Designing an antibody against a phage coil-containing protein

How can an antibody hold a surface that is oily in places and charged in others? The site on this coil-containing protein, from an unclassified Caudoviricetes virus, mixes a helix bearing leucines and aspartate with strands and loops bearing aromatic and basic residues. A binder must cover the nonpolar patches while leaving no buried charge or backbone group without a partner. All structures and binding effects here come from computation, not experiment.

The target sequence is: MKDYLAMMLDGASMIMTGNGKYHILYKGVKHELDVFDASRIRKHPSIKKSRSNVWVQRKPRFRSGAQRYF

The starting antibody Fv is: VH: EVQLVESGGDLVKPGGSLKLSCAASGFTFSNWAMSWVRQTPDKRLEWVATISDDGSKTYYPDTVKGRFTISRDNAKNTLYLQMSSLKSEDTAMYYCTRFMGQGNIGLGAVNYWGQGTSVTVSS VL: NIMMTQSPSSLAVSAGEKVTMNCKSSQSLYDSELKENLLAWYQQKPGQSPKLLIYWASRRISGVPDRFTGSGSGTDFTLTISSVQTEDLAVYYCHQSYNGAITTFGGGTKLEIK

A model of the two together, with the target as the first chain:
Amino acid sequence: MKDYLAMMLDGASMIMTGNGKYHILYKGVKHELDVFDASRIRKHPSIKKSRSNVWVQRKPRFRSGAQRYF
Amino acid sequence: EVQLVESGGDLVKPGGSLKLSCAASGFTFSNWAMSWVRQTPDKRLEWVATISDDGSKTYYPDTVKGRFTISRDNAKNTLYLQMSSLKSEDTAMYYCTRFMGQGNIGLGAVNYWGQGTSVTVSS
Amino acid sequence: NIMMTQSPSSLAVSAGEKVTMNCKSSQSLYDSELKENLLAWYQQKPGQSPKLLIYWASRRISGVPDRFTGSGSGTDFTLTISSVQTEDLAVYYCHQSYNGAITTFGGGTKLEIK
Repeated sequence: MKDYLAMMLDGASMIMTGNGKYHILYKGVKHELDVFDASRIRKHPSIKKSRSNVWVQRKPRFRSGAQRYF
Repeated sequence: EVQLVESGGDLVKPGGSLKLSCAASGFTFSNWAMSWVRQTPDKRLEWVATISDDGSKTYYPDTVKGRFTISRDNAKNTLYLQMSSLKSEDTAMYYCTRFMGQGNIGLGAVNYWGQGTSVTVSS
Repeated sequence: NIMMTQSPSSLAVSAGEKVTMNCKSSQSLYDSELKENLLAWYQQKPGQSPKLLIYWASRRISGVPDRFTGSGSGTDFTLTISSVQTEDLAVYYCHQSYNGAITTFGGGTKLEIK
């Protein structure tokens, strides 16, 4: 399995097109995701929806007492 | 292409001071937290310092706290490590590293490493 | 501090063989908010800087061959190379960042190819 999550963490966005297909553009390469991989990205706690068809990395927050975030 | 290039490593005597620099390119430097990691002659890796993306938070292990200061200049895309009161156990290759994930500190990994700059503390 | 212990300290195998190396932490590395184990594996080939192979215990970085597999959870983690290649000669380090910026590395496992 390609590591799409690492691409997202490196600043890429995942985009759903009008035909319901998902892709990530990373370092000039278009990566089309199957429905299972796209679902895993959308549901991961490090990922947020930026617009109706765009997902990006969630910026972490420092949490008191644990140096944790999300 | 992400690049991290360290400089400023040298031979110094115990009690001396040294400032390391790391020039960053190929990414928006101000969006990422950065760290220094050193490798001692026995090949052990040791975390040395971490700084947040905007420079507002710094972190050190007890082994260097009070002697080392991490800093950054986001306008110059440069990370620094000011070392003082140097000891023989500070002898190591010092690596500039970038944390995985924008704004992340301690997301389980550093994903880019420079080539390192060598510091030797010897009488 | 979270102590990281790697074993074995070194091993030698022939090309094509399967190798397993272990990393144990003194406390759980599982983050219930992120739902990930905050452990990474690095490869350092002779004369080179370390390179990230695996993050969050089991996730390969893009470009890392499929023969590298990270597994485990909690306190016990494993790096497996299913069919060792000559270019895999390196020291392998595990690394925790469960406490955020306060991180520790294991002592390394040196892999040699006969």

Numbering is sequential along each chain. H: and L: mark the antibody's heavy and light chains, and residues without a prefix belong to the target. Each step is compared with the working design, the best found up to that point.

What happens when H:p.Ile105Phe puts an aromatic ring in CDR-H3? The design ranks far higher. The isoleucine has no lasting contact with the target, whereas the phenylalanine rests against Phe62 and Ala66. Nearby, H:Asn104 also reaches Phe62 and H:Tyr59 reaches Ala66, although H:Tyr112 loses its hydrogen bond to Lys27. The broad, flat ring probably covers this nonpolar patch better than a branched chain can. The mutation enters the working design.

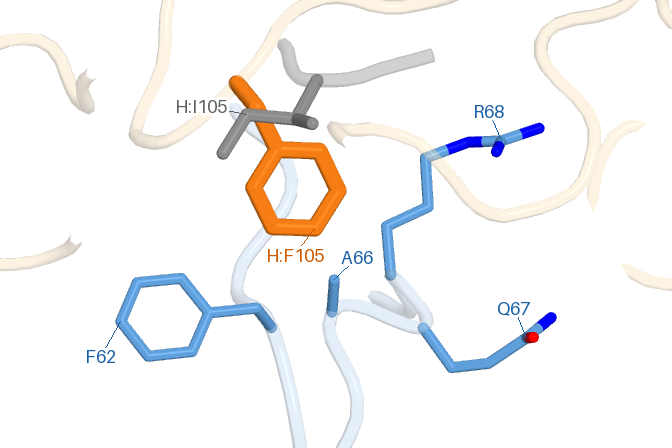
H:p.Ile105Phe near Phe62, Ala66 and Arg68, with the old side chain gray, the new one orange and target residues blue. Throughout, dashed lines are the polar contacts of just the one model drawn; the discussion ignores those that don't recur across predictions.

Now take H:p.Asn104Gly in CDR-H3 with L:p.Glu36Asp in CDR-L1: what do shorter residues do? They are predicted to weaken binding. Glycine makes a backbone hydrogen bond with Pro60 but gives up the asparagine's contact with Phe62. Aspartate keeps the glutamate's charge yet loses its hydrogen bond and contact with His44, plausibly for lack of reach. Either loss could matter, and neither mutation is kept.

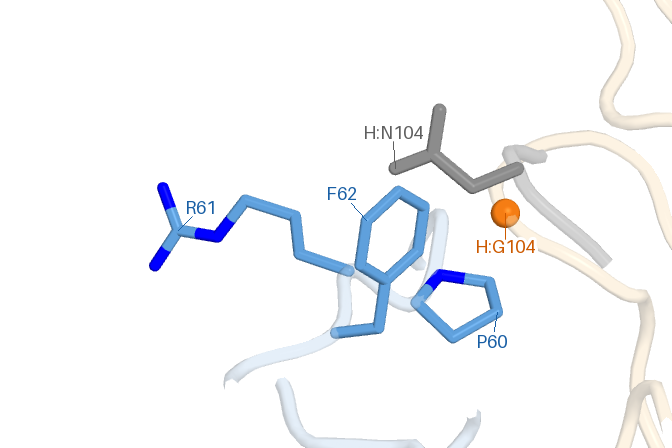
H:p.Asn104Gly with Pro60, Arg61 and Phe62.

How does another CDR-H3 ring, H:p.Gly101Phe, fare? It ranks far lower. The glycine's backbone hydrogen-bonds to the backbone of Leu9, and with phenylalanine the complex can no longer be modelled reliably. Main chains this close may leave little room for a side chain, so the glycine stays.

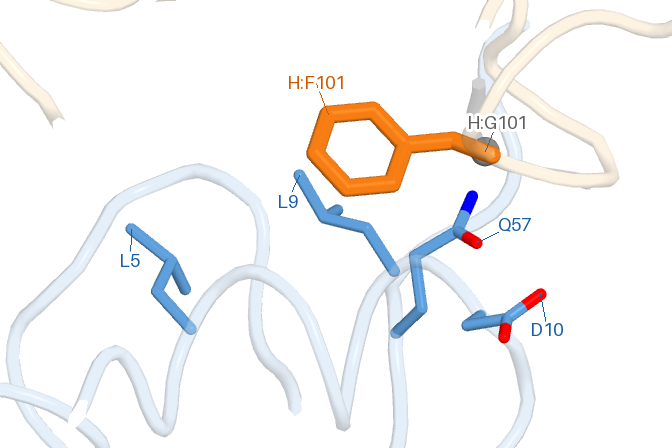
H:p.Gly101Phe laid onto the earlier pose, with Leu5, Leu9, Asp10 and Gln57.

What about H:p.Asn31Ile in CDR-H1 together with L:p.Leu38Tyr in CDR-L1? This variant is predicted to bind much more weakly and is dropped. Beforehand, the asparagine only grazes Lys59 and the leucine lies against Arg68. The variant has no trustworthy placement, so we cannot tell whether the lost polar group or the bulkier ring is responsible.

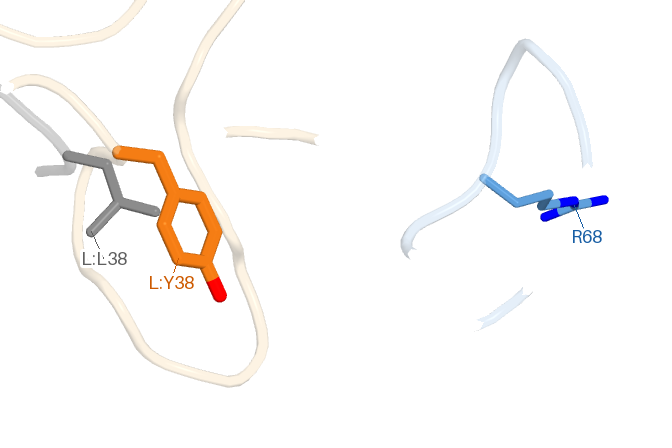
L:p.Leu38Tyr beside Arg68.

Does it matter if L:p.Leu34Thr alone makes a CDR-L1 side chain smaller and more polar? It does: predicted binding is greatly impaired. Leucine spans Ser46 and Phe70, while threonine touches only Phe70. The hydrogen bond from H:Tyr112 to Lys27 returns without making up the difference. Leucine stays, its longer nonpolar chain apparently better able to fill this space.

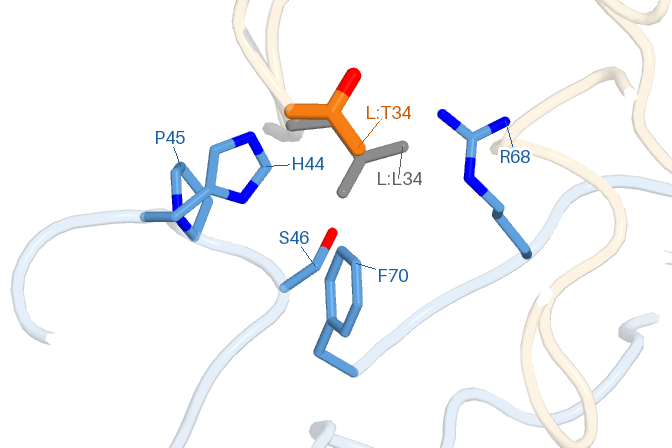
L:p.Leu34Thr among His44, Pro45, Ser46, Arg68 and Phe70.

Suppose we introduce tryptophans with L:p.Leu38Trp and L:p.Tyr55Trp? The pair ranks much lower and is discarded. The leucine contacts Arg68, while the tyrosine, a framework residue, lies against Asp3 and Ala6 and hydrogen-bonds to Asp3 and the Ala6 backbone. Tryptophan adds bulk at both places and lacks the tyrosine hydroxyl, but the model is too uncertain to show which matters.

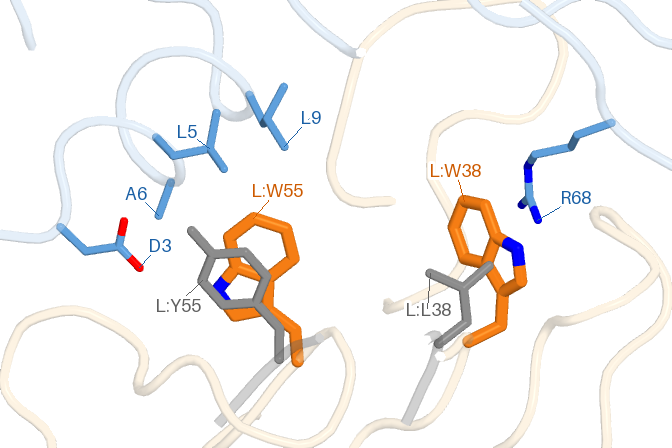
L:p.Tyr55Trp and L:p.Leu38Trp with Asp3, Leu5, Ala6, Leu9 and Arg68.

What does a modest polar side chain do in H:p.Gly101Asn? It is predicted to weaken binding sharply. Asparagine touches Leu9, but the glycine's backbone hydrogen bond to that residue is gone. Other contacts rearrange: H:Phe105 gains Pro60, for example, while H:Leu107 loses Gln57. Even this side chain seems to disturb how the loop sits, and glycine is retained.

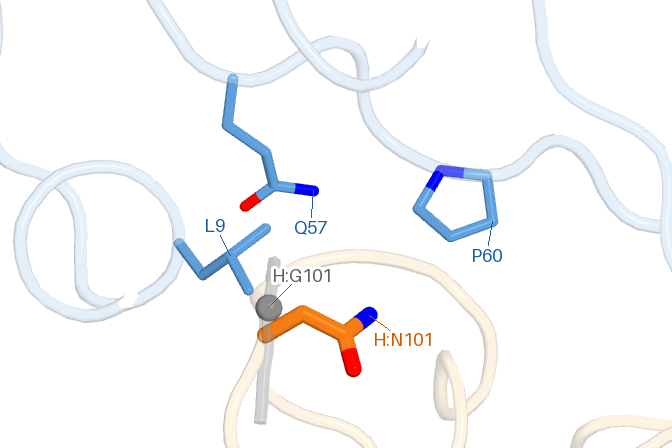
H:p.Gly101Asn with Leu9, Gln57 and Pro60.

Where do H:p.Gly106Thr in CDR-H3 and L:p.Lys35Glu in CDR-L1 take us? To a much lower rank, so neither is carried forward. The glycine only brushes Pro60 and Arg68, and the lysine leans on Pro45. No dependable structure emerges for the variant. A branched residue might strain the heavy-chain loop, or the charge reversal might be unfavorable, but the contacts cannot decide.

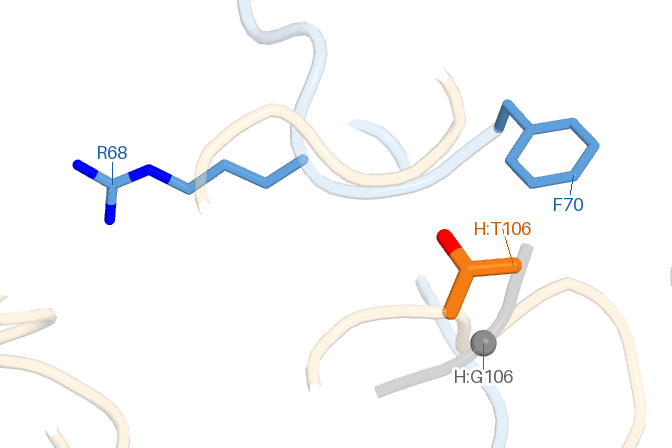
H:p.Gly106Thr near Arg68 and Phe70.

What follows from lengthening CDR-H3 side chains with H:p.Asn104Gln and H:p.Val110Leu? Binding is predicted to improve. Glutamine keeps the asparagine's contact with Phe62 and adds a hydrogen bond to that residue's backbone. Neither valine nor leucine at H:110 engages the target consistently. Elsewhere L:Leu34 gains His44, while L:Tyr98 loses a backbone hydrogen bond to Arg68. The glutamine's bond is an appealing explanation, but the mutations are not tested apart. Both join the working design.

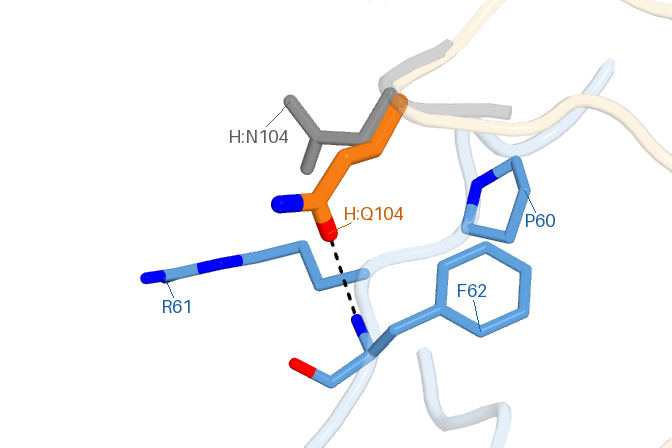
H:p.Asn104Gln with Pro60, Arg61 and Phe62.

How do flexible methionines behave in H:p.Gly101Met and L:p.Glu33Met? Predicted binding becomes far weaker, and the pair is set aside. The glycine has its backbone bond to Leu9, whereas the CDR-L1 glutamate only skims Pro45, Arg68, Tyr69 and Phe70. The variant cannot be placed with confidence. The earlier steps make H:101 a suspect, leaving the light-chain mutation unjudged.

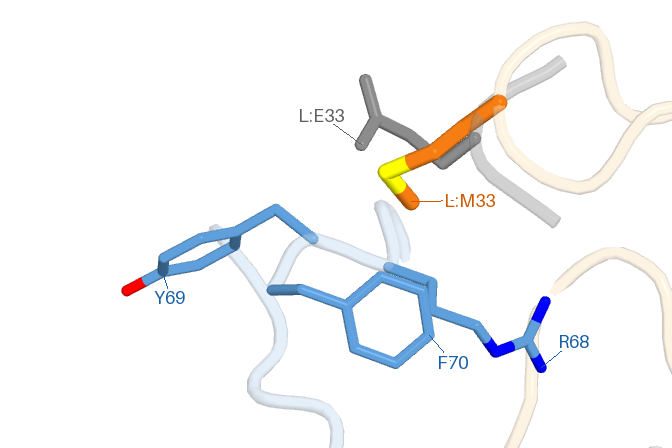
L:p.Glu33Met laid onto the earlier pose, with Arg68, Tyr69 and Phe70.

And if H:p.Trp32Glu in CDR-H1 and H:p.Phe105Leu each replace a ring? The design ranks far lower, and the rings stay. Tryptophan covers Asp10 and phenylalanine covers Phe62, while the variant yields no reliable complex. Glutamate would bring negative charge near Asp10, and leucine offers Phe62 less surface. Either could contribute.

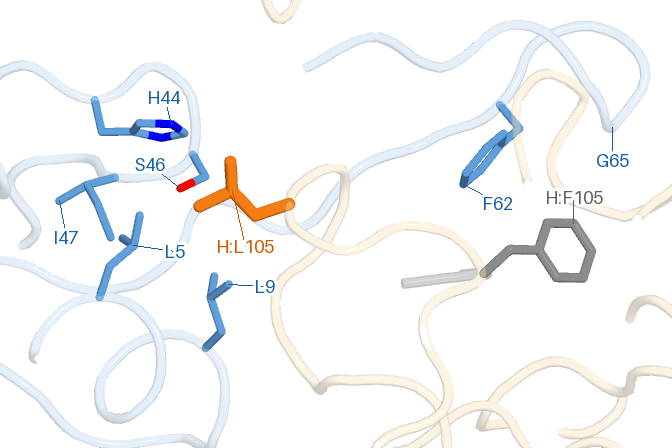
H:p.Phe105Leu laid onto the earlier pose, with target residues including Leu9, Phe62 and Gly65.

What is the effect of H:p.Asn111Thr in CDR-H3 with L:p.Ser97Gly in CDR-L3? The variant is predicted to bind more tightly. The asparagine's faint contact with Asp10 disappears, and glycine keeps the serine's backbone hydrogen bond to Arg68. The gains lie elsewhere: H:Trp32 reaches Gly11, and H:Tyr59 meets Ser64 and hydrogen-bonds to the Gly65 backbone. Some contacts go, including H:Leu107 with Phe70 and L:Leu38 with Arg68. The loops may settle differently, though the mutated residues' own contacts do not explain the gain. Both mutations are carried forward.

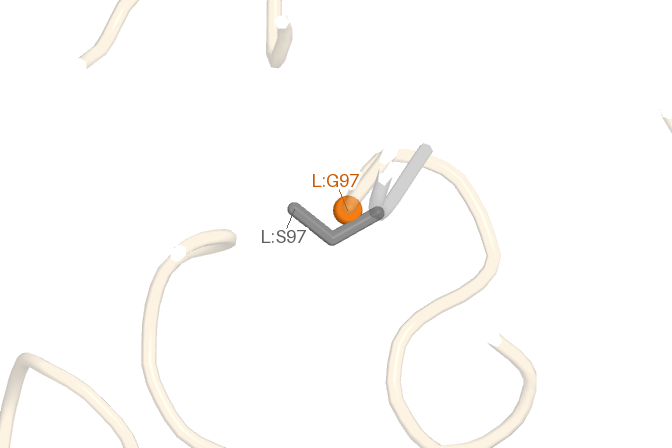
L:p.Ser97Gly, with no target residue close enough to be drawn.

What does a charge do in H:p.Gly101Glu? It is predicted to impair binding severely and is rejected. The complex becomes too uncertain to show anything replacing the glycine's backbone bond to Leu9. Aromatic, polar and acidic replacements have each ranked far lower on their own, which suggests a need for glycine's small size or backbone freedom.

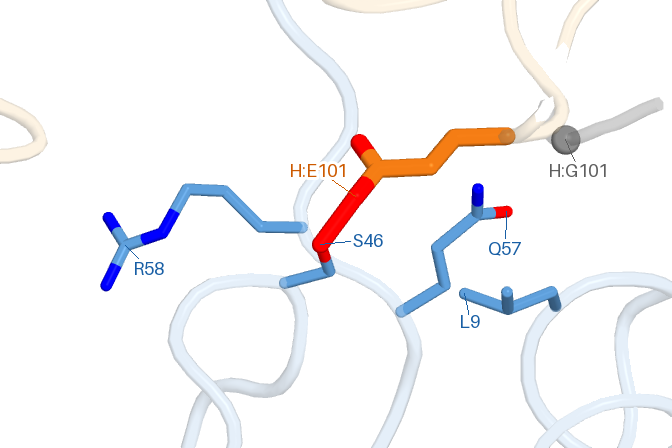
H:p.Gly101Glu with Leu9, Ser46, Gln57 and Arg58.

How does the reversion H:p.Gln104Asn fare alongside L:p.Ile61His in CDR-L2? The combination ranks much lower. Asparagine keeps the backbone bond with Pro60 and touches Arg61 and Phe62, but lacks the glutamine's hydrogen bond to the Phe62 backbone. Histidine loses the isoleucine's slight contact with Ala6. H:Trp32 also leaves Gly11, and H:Tyr59 trades Ser64 for Ala66. The blame cannot be divided, and the working design stands.

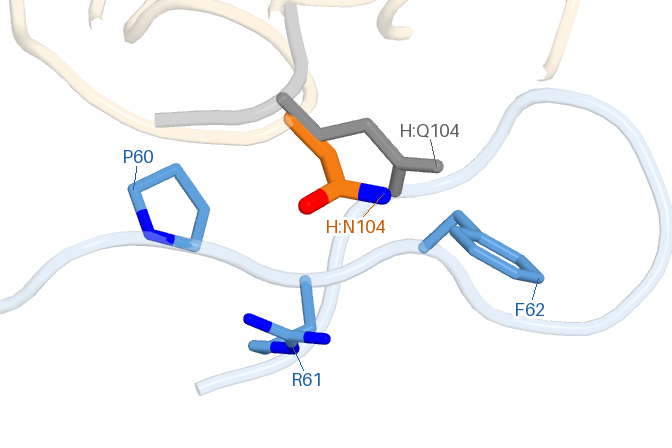
H:p.Gln104Asn with Pro60, Arg61 and Phe62.

What comes of H:p.Arg98His at the base of CDR-H3? Predicted binding weakens greatly. Arginine forms a salt bridge with Asp10, whereas histidine makes no lasting target contact. L:Lys35 also loses Pro45, and L:Gly97 loses its bond to Arg68. Shorter and mostly neutral, histidine probably lacks both the reach and the charge that the aspartate needs. Arginine remains.

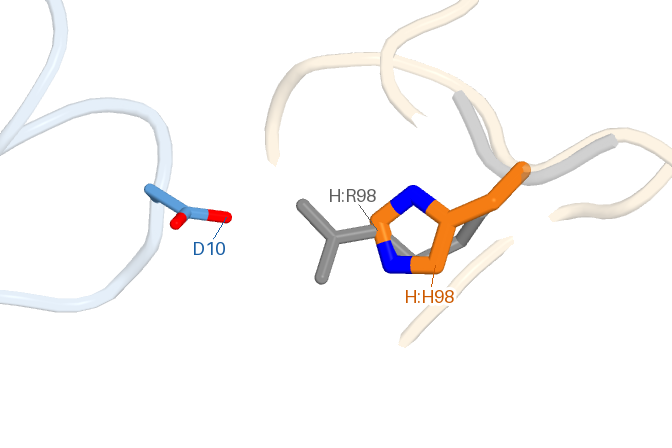
H:p.Arg98His beside Asp10.

Now pair H:p.Trp32Tyr with H:p.Gln104Asn: which way does the ranking move? The design ranks lower and is not adopted. Tyrosine hydrogen-bonds to the Asp10 backbone but gives up the tryptophan's cover of Asp10 and Gly11. This time asparagine keeps the glutamine's hydrogen bonds to the Pro60 and Phe62 backbones, so glutamine's length is not essential for them. Lost aromatic cover may matter, but H:Tyr112 also loses packing against Asp10, and L:Tyr55 its bond to Ala6.

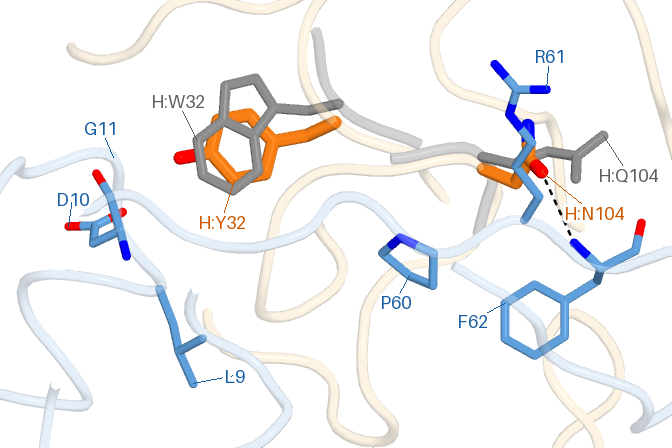
H:p.Gln104Asn and H:p.Trp32Tyr with Asp10, Gly11, Pro60, Arg61 and Phe62.

What do phenylalanines bring in H:p.Tyr112Phe and L:p.Gly97Phe? They are predicted to weaken binding considerably and are left behind. The CDR-H3 tyrosine touches and hydrogen-bonds to Asp10, and the glycine's backbone bonds to Arg68. Neither phenylalanine holds a target contact, and the antibody shifts on the target. The missing hydroxyl and crowding in CDR-L3 are both plausible causes.

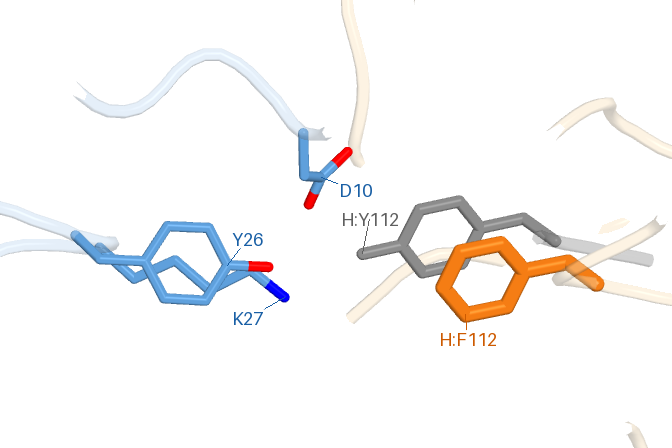
H:p.Tyr112Phe with Asp10, Tyr26 and Lys27.

What if H:p.Arg98Ser is combined with L:p.Tyr55Leu? The variant ranks far lower and is discarded, with no credible arrangement of the complex. Serine cannot reproduce the arginine's salt bridge with Asp10. Leucine lacks both the tyrosine's hydroxyl and its ring, which together engage Asp3, Ala6 and Leu9. Both mutations plausibly remove a grip on the same helix, though their separate costs are unknown.

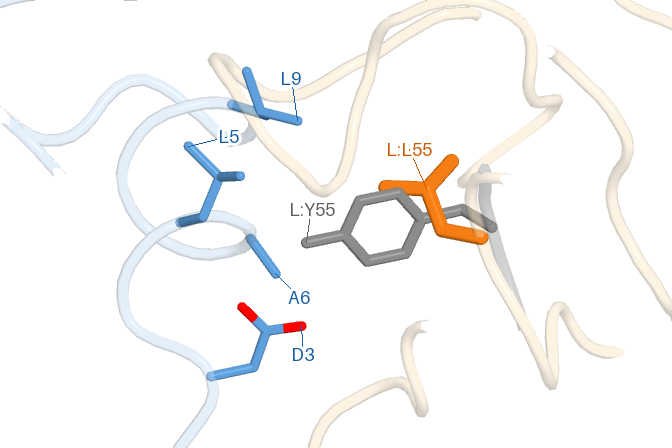
L:p.Tyr55Leu laid onto the earlier pose, with Asp3, Leu5, Ala6 and Leu9.

The best design overall carries H:p.Ile105Phe, H:p.Asn104Gln, H:p.Val110Leu, H:p.Asn111Thr and L:p.Ser97Gly. It ranks far higher than the start, and its interface is modelled with confidence.

Its sequence is: VH: EVQLVESGGDLVKPGGSLKLSCAASGFTFSNWAMSWVRQTPDKRLEWVATISDDGSKTYYPDTVKGRFTISRDNAKNTLYLQMSSLKSEDTAMYYCTRFMGQGQFGLGALTYWGQGTSVTVSS VL: NIMMTQSPSSLAVSAGEKVTMNCKSSQSLYDSELKENLLAWYQQKPGQSPKLLIYWASRRISGVPDRFTGSGSGTDFTLTISSVQTEDLAVYYCHQGYNGAITTFGGGTKLEIK

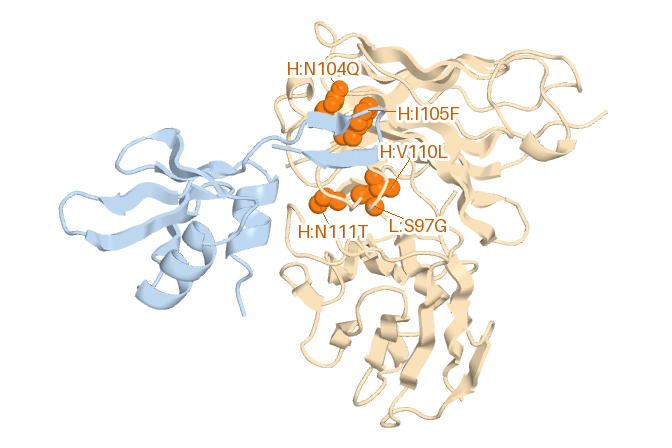
The final complex, with the target pale blue, the binder pale orange and side chains that differ from the start as orange spheres.

So what does this target want from a binder? Along the helix, the predictions favor a long, positive side chain at H:98 to pair with Asp10, and glycine at H:101 to meet the Leu9 backbone. Around Phe62 they favor an aromatic ring at H:105, and on the Ser46 and Phe70 side, a nonpolar chain with leucine's reach at L:34. Single mutations support each of these.

Paired mutations give softer support to tryptophan at H:32 and tyrosine at H:112 around Asp10, tyrosine at L:55 for Asp3 and Ala6, glutamine at H:104 for the Phe62 backbone, glutamate at L:36 for His44, and glycine at L:97. In the final model, H:Met100 and L:Trp56 also cover Leu9, H:Tyr59 holds the Ser64 and Gly65 backbone, and L:Asp31 pairs with Arg68, though none is varied here. The predictions argue against any of the tested side chains at H:101, against shortening residues that reach a partner, and, less firmly, against large rings at L:38 or L:97.